# Fitting a minibinder to a phage DNA packaging protein

The binder covers a largely helical surface of its target, a phage DNA packaging protein, where alanines, a methionine and a valine form a nonpolar patch bordered by aromatic side chains and a loop.

Target sequence: MATYLSIDDGLMRALGYLDDADSATIARMTMVLAAAEHYVQGAIGESNTFYTSADVKELYTLACNSLAVTWFNAAGDTGDTSTAQQIIGQLRGSYSEVVANNDTTEDSQQA

Starting binder: SMATKLLKELKKEIAADEEAKNLDTGDMAISVDEKKQTVTFTWDGDDYTLPLLRQENEEKTIALHTAIMVEGLVLNVRAPEAAAN

Modelled complex:
């Protein structure tokens, strides 16, 4: 799975950092953001275009940042993921609709 | 154990990545805390703890955590740091 977000896409600001995080803190932010992106994509589905599309990117970013903040602050605890789960549910519906539309408009075989 | 399999897969992915293959992974270690349900990555004296994000099966769980370490730490932090020095 690919990652589409940078810690500069809201996570650093949400955690109260501007540009003053040291390398160990940057590594922690990067780890929790990567974990969030893989979790969300695993719960919804793989796509090269869905998570960067204009209709999806803002909600995807919010879900990922919400998880990353929770995991960064909890230091390995599960924490409260309810905001992210609500967004994931909405995006699963949108993803299923996109896949269904592609199936009806793309009648092709791949080798 | 899961920790042993995860470490093996992580080192394999790092060795295969053109940007990361020269990194020293000899100090890398992984532990799983079954009581807390967490996984801790230790590398170059730093610890990174995440919840154990269980998937459908062990293979997918290992694949998820391997991808997290490769993308989040190795390619975005450690590989750029090594190149700058």
């Amino acid at each position: 799975m690919a990652t589409y977000l940078s810690i500069d896409d809201g996570l650093m600001r949400a955690l109260g950092y501007l540009d003053d995080a040291d390398s160990a803190t940057i590594a922690r932010m990067t780890m929790v953001l990567a974990a969030a992106e893989h979790y969300v994509q695993g719960a919804i589905g793989e796509s090269n275009t869905f998570y960067t599309s204009a209709d999806v990117k803002e909600l995807y970013t919010l879900a990922c940042n919400s998880l990353a903040v929770t995991w960064f602050n909890a230091a390995g605890d599960t924490g409260d993921t309810s905001t992210a789960q609500q967004i994931i549910g909405q995006l699963r519906g949108s993803y299923s609709e996109v896949v269904a539309n592609n199936d009806t408009t793309e009648d092709s075989q791949q080798a | 154990s899961m920790a042993t399999k995860l470490l093996k897969e992580l080192k394999k992915e790092i060795a295969a990545d053109e940007e990361a293959k020269n990194l020293d992974t000899g100090d890398m270690a992984i532990s799983v805390d079954e009581k807390k349900q967490t996984v801790t990555f230790t590398w170059d004296g730093d610890d990174y703890t995440l919840p154990l994000l269980r998937q459908e099966n062990e293979e997918k769980t290992i694949a998820l955590h391997t991808a997290i370490m490769v993308e989040g730490l190795v390619l975005n932090v450690r590989a750029p740091e090594a190149a700058a020095n």

All structures and binding changes described here are computational predictions, not observations. Each mutant is compared with the parent, the best design so far, and replaces it only by ranking higher. Residues belong to the binder unless identified as the target's.

## 1. Ile68Trp + Val77Gln

In the binder's second helix, Ile68 rests against target Ala34, Ala35 and His38, and Val77 against target Ala27. The mutant ranks about level with the parent, which stays. Trp68 trades target Ala34 for Met31, while Gln77 makes no lasting contact. Gains and losses may cancel.

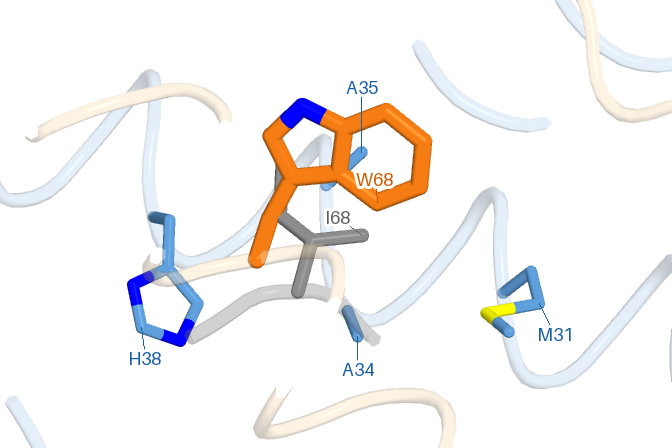
Ile68Trp, with the old side chain gray, the new one orange, and target Met31, Ala34, Ala35 and His38 blue. Dashes in these pictures mark polar contacts in a single prediction; the text counts only contacts that most of the models share.

## 2. Glu71Asp + Leu73Ser

On the same helix, Glu71 grazes target Met1, Thr3 and His38, and Leu73 meets target Met31. This mutant ranks lower. It has no reliable pose, perhaps because serine offers the methionine little nonpolar surface.

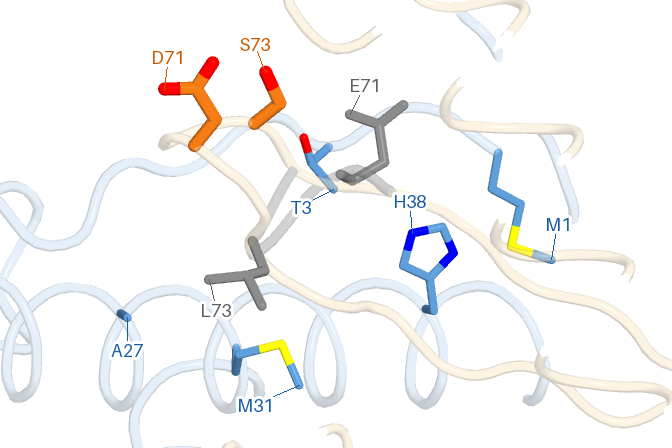
Glu71Asp + Leu73Ser overlaid on the parent's pose, near target Thr3, Met31 and His38.

## 3. Ala67Asn + Gly72Glu

Ala67 brushes target His38, while Gly72 skims target Thr30, Met31 and Ala34. The pair ranks lower. Its placement is uncertain, but glutamate may put a charge where there is little room.

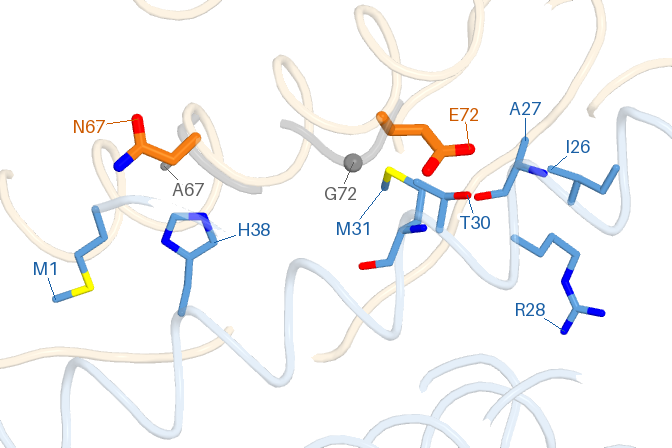
Ala67Asn + Gly72Glu overlaid on the parent's pose, near target Thr30, Met31 and His38.

## 4. Ala67Leu + Ile68Ser

Ala67 only just reaches target His38, whereas Ile68 covers target Ala34, Ala35 and His38. The mutant ranks far lower. No clear pose emerges, plausibly because serine cannot replace isoleucine's packing.

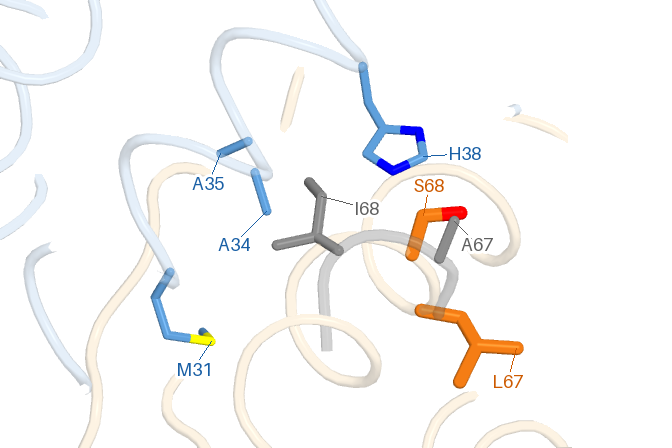
Ala67Leu + Ile68Ser overlaid on the parent's pose, near target Ala34, Ala35 and His38.

## 5. Pro51Leu + Leu73Tyr

Pro51, in the third strand, lies against target Trp71 and Gly76, and Leu73 touches target Met31. The result ranks far lower. The binder cannot be placed reliably, and either larger side chain could crowd the interface.

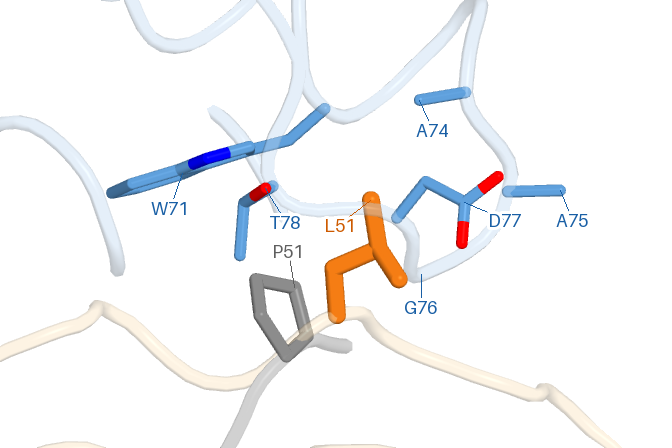
Pro51Leu overlaid on the parent's pose, near target Trp71 and Gly76.

## 6. Tyr48Arg + Ala67Thr

Tyr48, also in the third strand, covers target Ala27, Arg28 and Met31, while Ala67 grazes target His38. This pair ranks far lower. The pose is unresolved, though Arg48 might repel target Arg28.

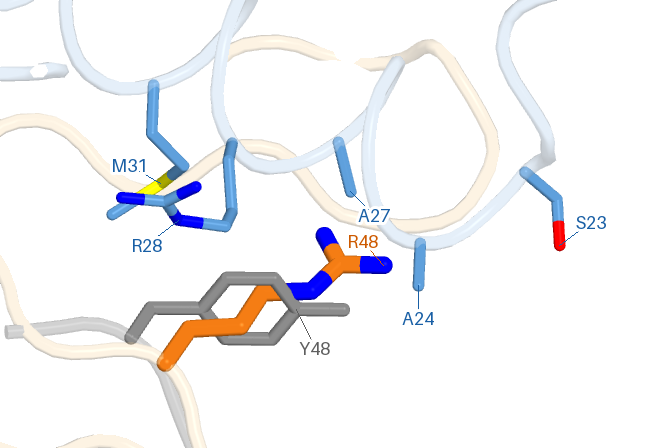
Tyr48Arg overlaid on the parent's pose, near target Ala27, Arg28 and Met31.

## 7. Glu71Asn + Gly72Leu

Both original residues make only glancing contact, Glu71 with target Met1, Thr3 and His38, and Gly72 with target Thr30, Met31 and Ala34. The mutant ranks lower. Its pose is doubtful, possibly because leucine holds the helices apart.

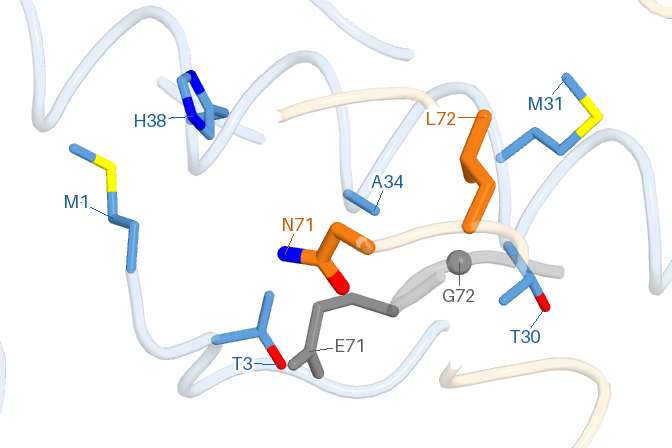
Glu71Asn + Gly72Leu near target Thr3, Thr30, Met31 and Ala34.

## 8. Pro51His + Gly72Gln

Pro51 contacts target Trp71 and Gly76, and Gly72 skims the target helix around Met31. Replacing both ranks far lower. No dependable pose results, suggesting that one or both sites resist larger polar groups.

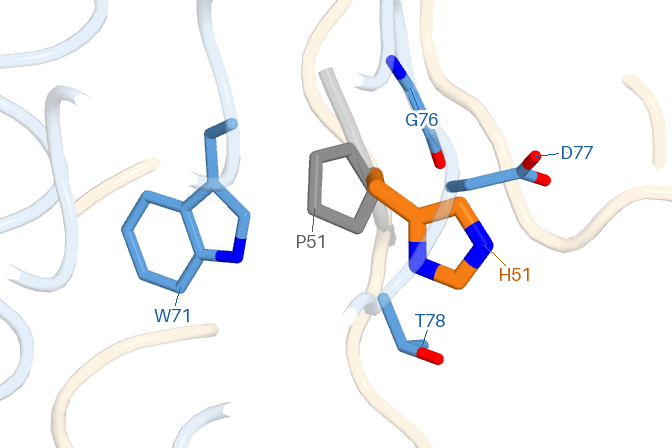
Pro51His overlaid on the parent's pose, near target Trp71 and Gly76.

## 9. Gly72Leu + Val77Met

Gly72 lies close to target Thr30, Met31 and Ala34, and Val77 touches target Ala27. The mutant ranks far lower, with no settled pose. Charged, polar and nonpolar replacements of Gly72 all accompany declines, which points to size, although none is tested alone.

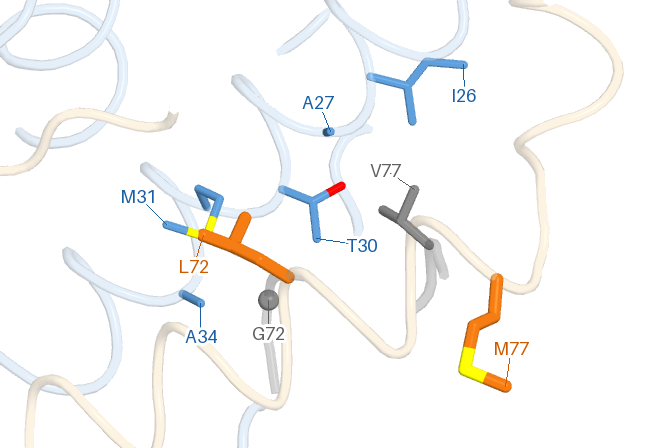
Gly72Leu + Val77Met overlaid on the parent's pose, near target Ala27, Thr30, Met31 and Ala34.

## 10. Met69Ile + Leu73Ile

Target Met31 is touched lightly by Met69 and more fully by Leu73. The mutant ranks lower. Its placement is unreliable; isoleucine branches next to the backbone and may suit this helix less well.

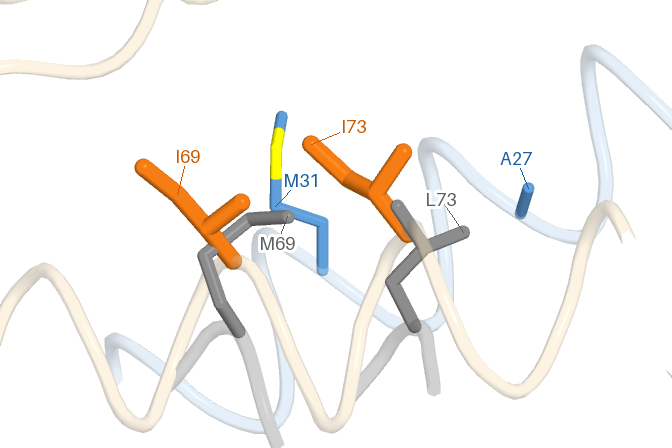
Met69Ile + Leu73Ile near target Ala27 and Met31.

## 11. Pro51Trp + Glu71Thr

Pro51 sits against target Trp71 and Gly76, while binder Glu71 brushes target Met1, Thr3 and His38. This combination ranks far lower. The pose is again uncertain, and proline's compact ring may fit where tryptophan cannot.

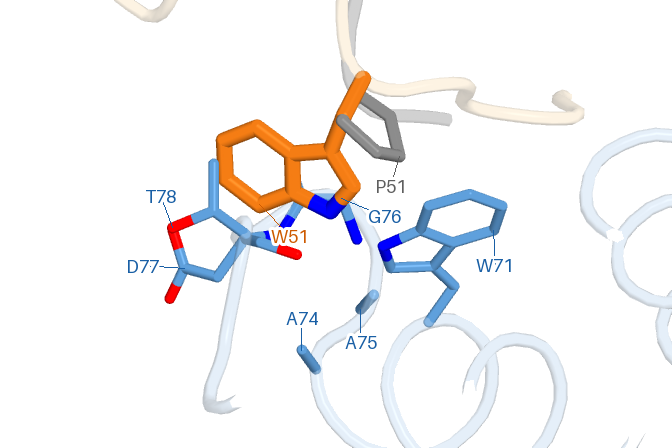
Pro51Trp overlaid on the parent's pose, near target Trp71 and Gly76.

## 12. Tyr48Val + Leu64Val

Tyr48 spans target Ala27, Arg28 and Met31, and Leu64, in the second helix, meets target His38. The mutant ranks far higher and becomes the parent.

The pose shifts. Val48 keeps target Arg28 and Met31, and Val64 keeps target His38. Trp43 now reaches target Ala27 and Met31, and Asp46 reaches target Ala24, while Leu50 loses target Met31 and Leu53 loses target Trp71. Removing the bulky tyrosine may let the sheet settle closer, but the two edits' contributions cannot be separated.

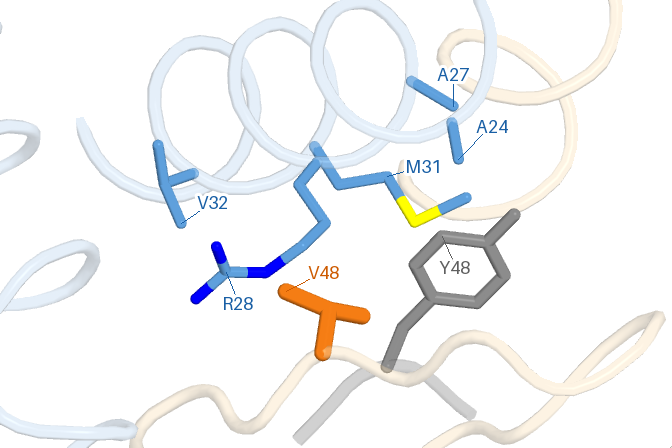
Tyr48Val near target Ala27, Arg28 and Met31.

## 13. Trp43Tyr + Val64Leu

Trp43, in the second strand, covers target Ala27 and Met31, and Val64 touches target His38. The mutant ranks far lower. Leu64 retains its partner, but Tyr43 has no lasting contact, Thr49 loses target Gly76, and Glu71 stops packing against target Thr3. The smaller ring probably cannot fill tryptophan's place.

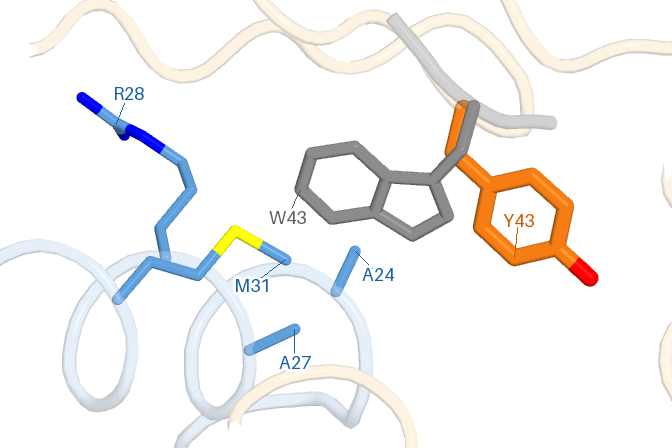
Trp43Tyr near target Ala27 and Met31.

## 14. Thr49Leu + Leu50Lys

In the third strand, Thr49 meets target Ala75 and Gly76, and Leu50 meets target Val32 and Ala35. The pair ranks far lower. No trustworthy pose is found, perhaps because lysine brings a charge onto the nonpolar patch.

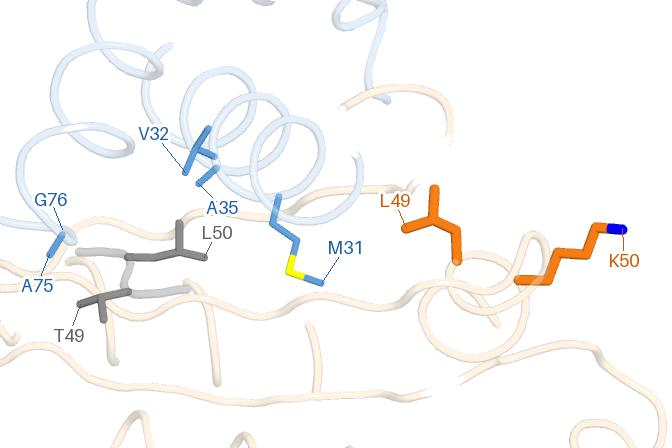
Thr49Leu + Leu50Lys overlaid on the parent's pose, near target Val32, Ala35, Ala75 and Gly76.

## 15. Phe41Leu + Glu71Lys

Phe41, in the second strand, touches target Met31, and Glu71 hydrogen-bonds to target Thr3. This mutant ranks higher, and both edits carry forward. Both contacts persist, Lys71 adds packing against target Thr30, and Leu50 exchanges target Ala35 for Met31. Lysine's longer chain or a better fit around the methionine could explain the gain.

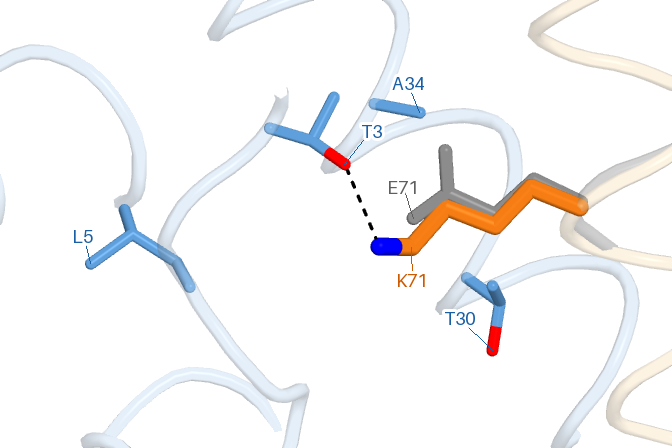
Glu71Lys near target Thr3 and Thr30.

## 16. Leu53Ser + Asn76His

Leu53, in a loop, lies against target Ala35 and Tyr39. Asn76, in the second helix, hydrogen-bonds to target Ser23 and touches target Ala27. The mutant ranks lower. His76 keeps those contacts and adds target Ala24, but Ser53 merely grazes target His38, and Thr38 loses target Gly76. Lost leucine packing is the likelier cause.

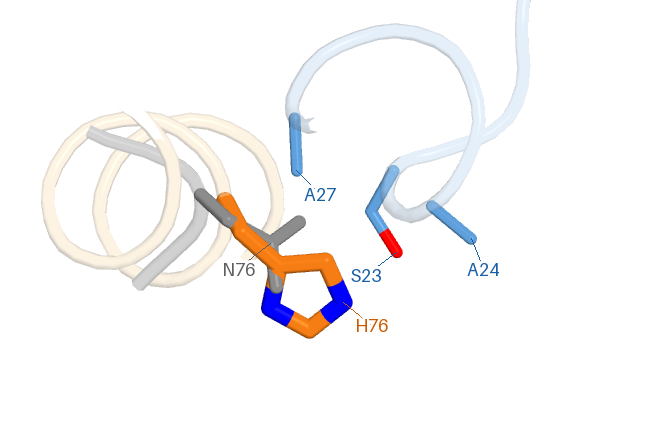
Asn76His near target Ser23, Ala24 and Ala27.

## 17. Asn76Tyr + Pro80Glu

Asn76 contacts target Ser23 and Ala27, while Pro80, farther along the helix, has no steady partner. Ranking higher, this mutant becomes the parent.

Tyr76 gives up the hydrogen bond to target Ser23 but covers target Ser23, Ala24 and Ala27. Glu80 hydrogen-bonds to that serine through backbone and side chain, and Ala79 packs against it. Replacing proline frees a backbone NH, which may help alongside tyrosine's broader surface.

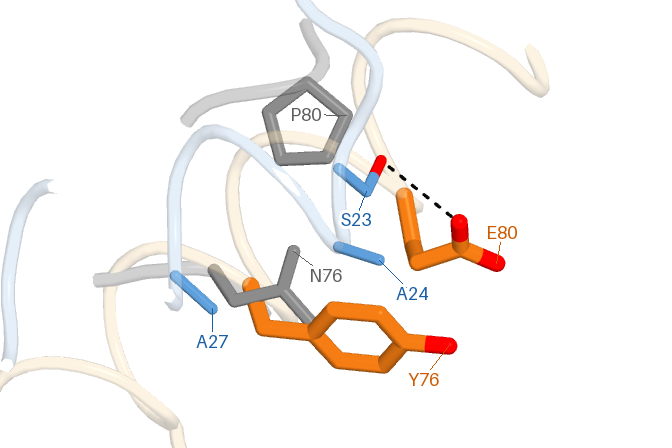
Asn76Tyr + Pro80Glu near target Ser23, Ala24 and Ala27.

## 18. Leu50Tyr + Lys71Ser

Leu50 rests on target Met31 and Val32, while Lys71 hydrogen-bonds to target Thr3 and touches target Thr30. The mutant ranks far lower. It takes a different pose, with Tyr50 against target Gly76 and Ser71 hydrogen-bonded to the backbone of target Phe72. Tyrosine may be too large, or serine too short, to preserve the parent's arrangement.

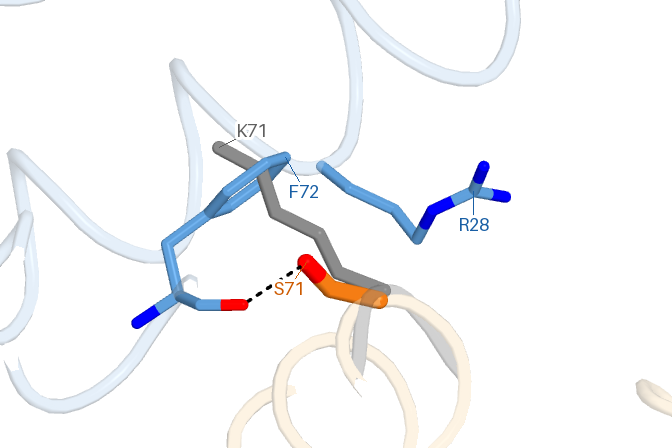
Lys71Ser near target Arg28 and Phe72, with the parent overlaid on the new pose.

## What the predictions favor

The best design is mutant 17, which ranks far higher than the start and carries Phe41Leu + Tyr48Val + Leu64Val + Glu71Lys + Asn76Tyr + Pro80Glu.

Final binder: SMATKLLKELKKEIAADEEAKNLDTGDMAISVDEKKQTVTLTWDGDDVTLPLLRQENEEKTIAVHTAIMVKGLVLYVRAEEAAAN

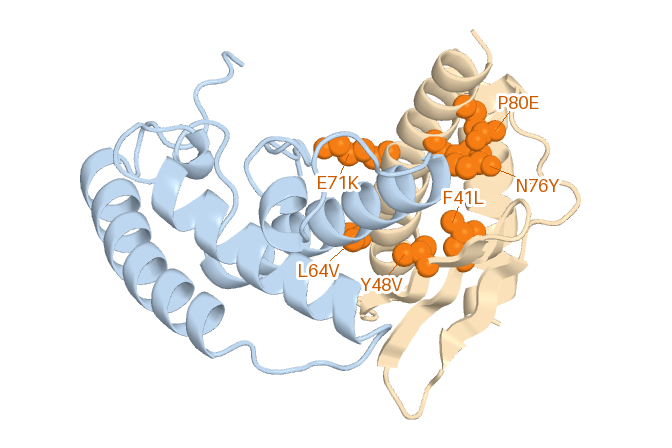
The final complex, with the target pale blue, the binder pale orange and side chains that differ from the start as orange spheres.

The predictions favor a nonpolar cluster around target Met31, supplied by Leu41, Trp43, Val48, Leu50, Ile68 and Leu73, with a large ring at 43 and a compact side chain at 48. Beside it, Val64 and Ile68 cover target His38, Leu53 covers target Ala35 and Tyr39, and Pro51 meets target Trp71. At the edges, the preferred design uses long polar side chains, Lys71 for target Thr3 and Glu80 for target Ser23, with aromatic Tyr76 covering the nearby target alanines.

Because the edits come in pairs, rules for single positions remain inferences. Predicted binding suffers in mutants that enlarge Pro51 or Gly72, shrink Trp43, put positive charge at 48 or 50, or place tyrosine at 50. The predictions also argue against replacing Leu73, and against trading the nonpolar side chains at 53 or 68 for serine.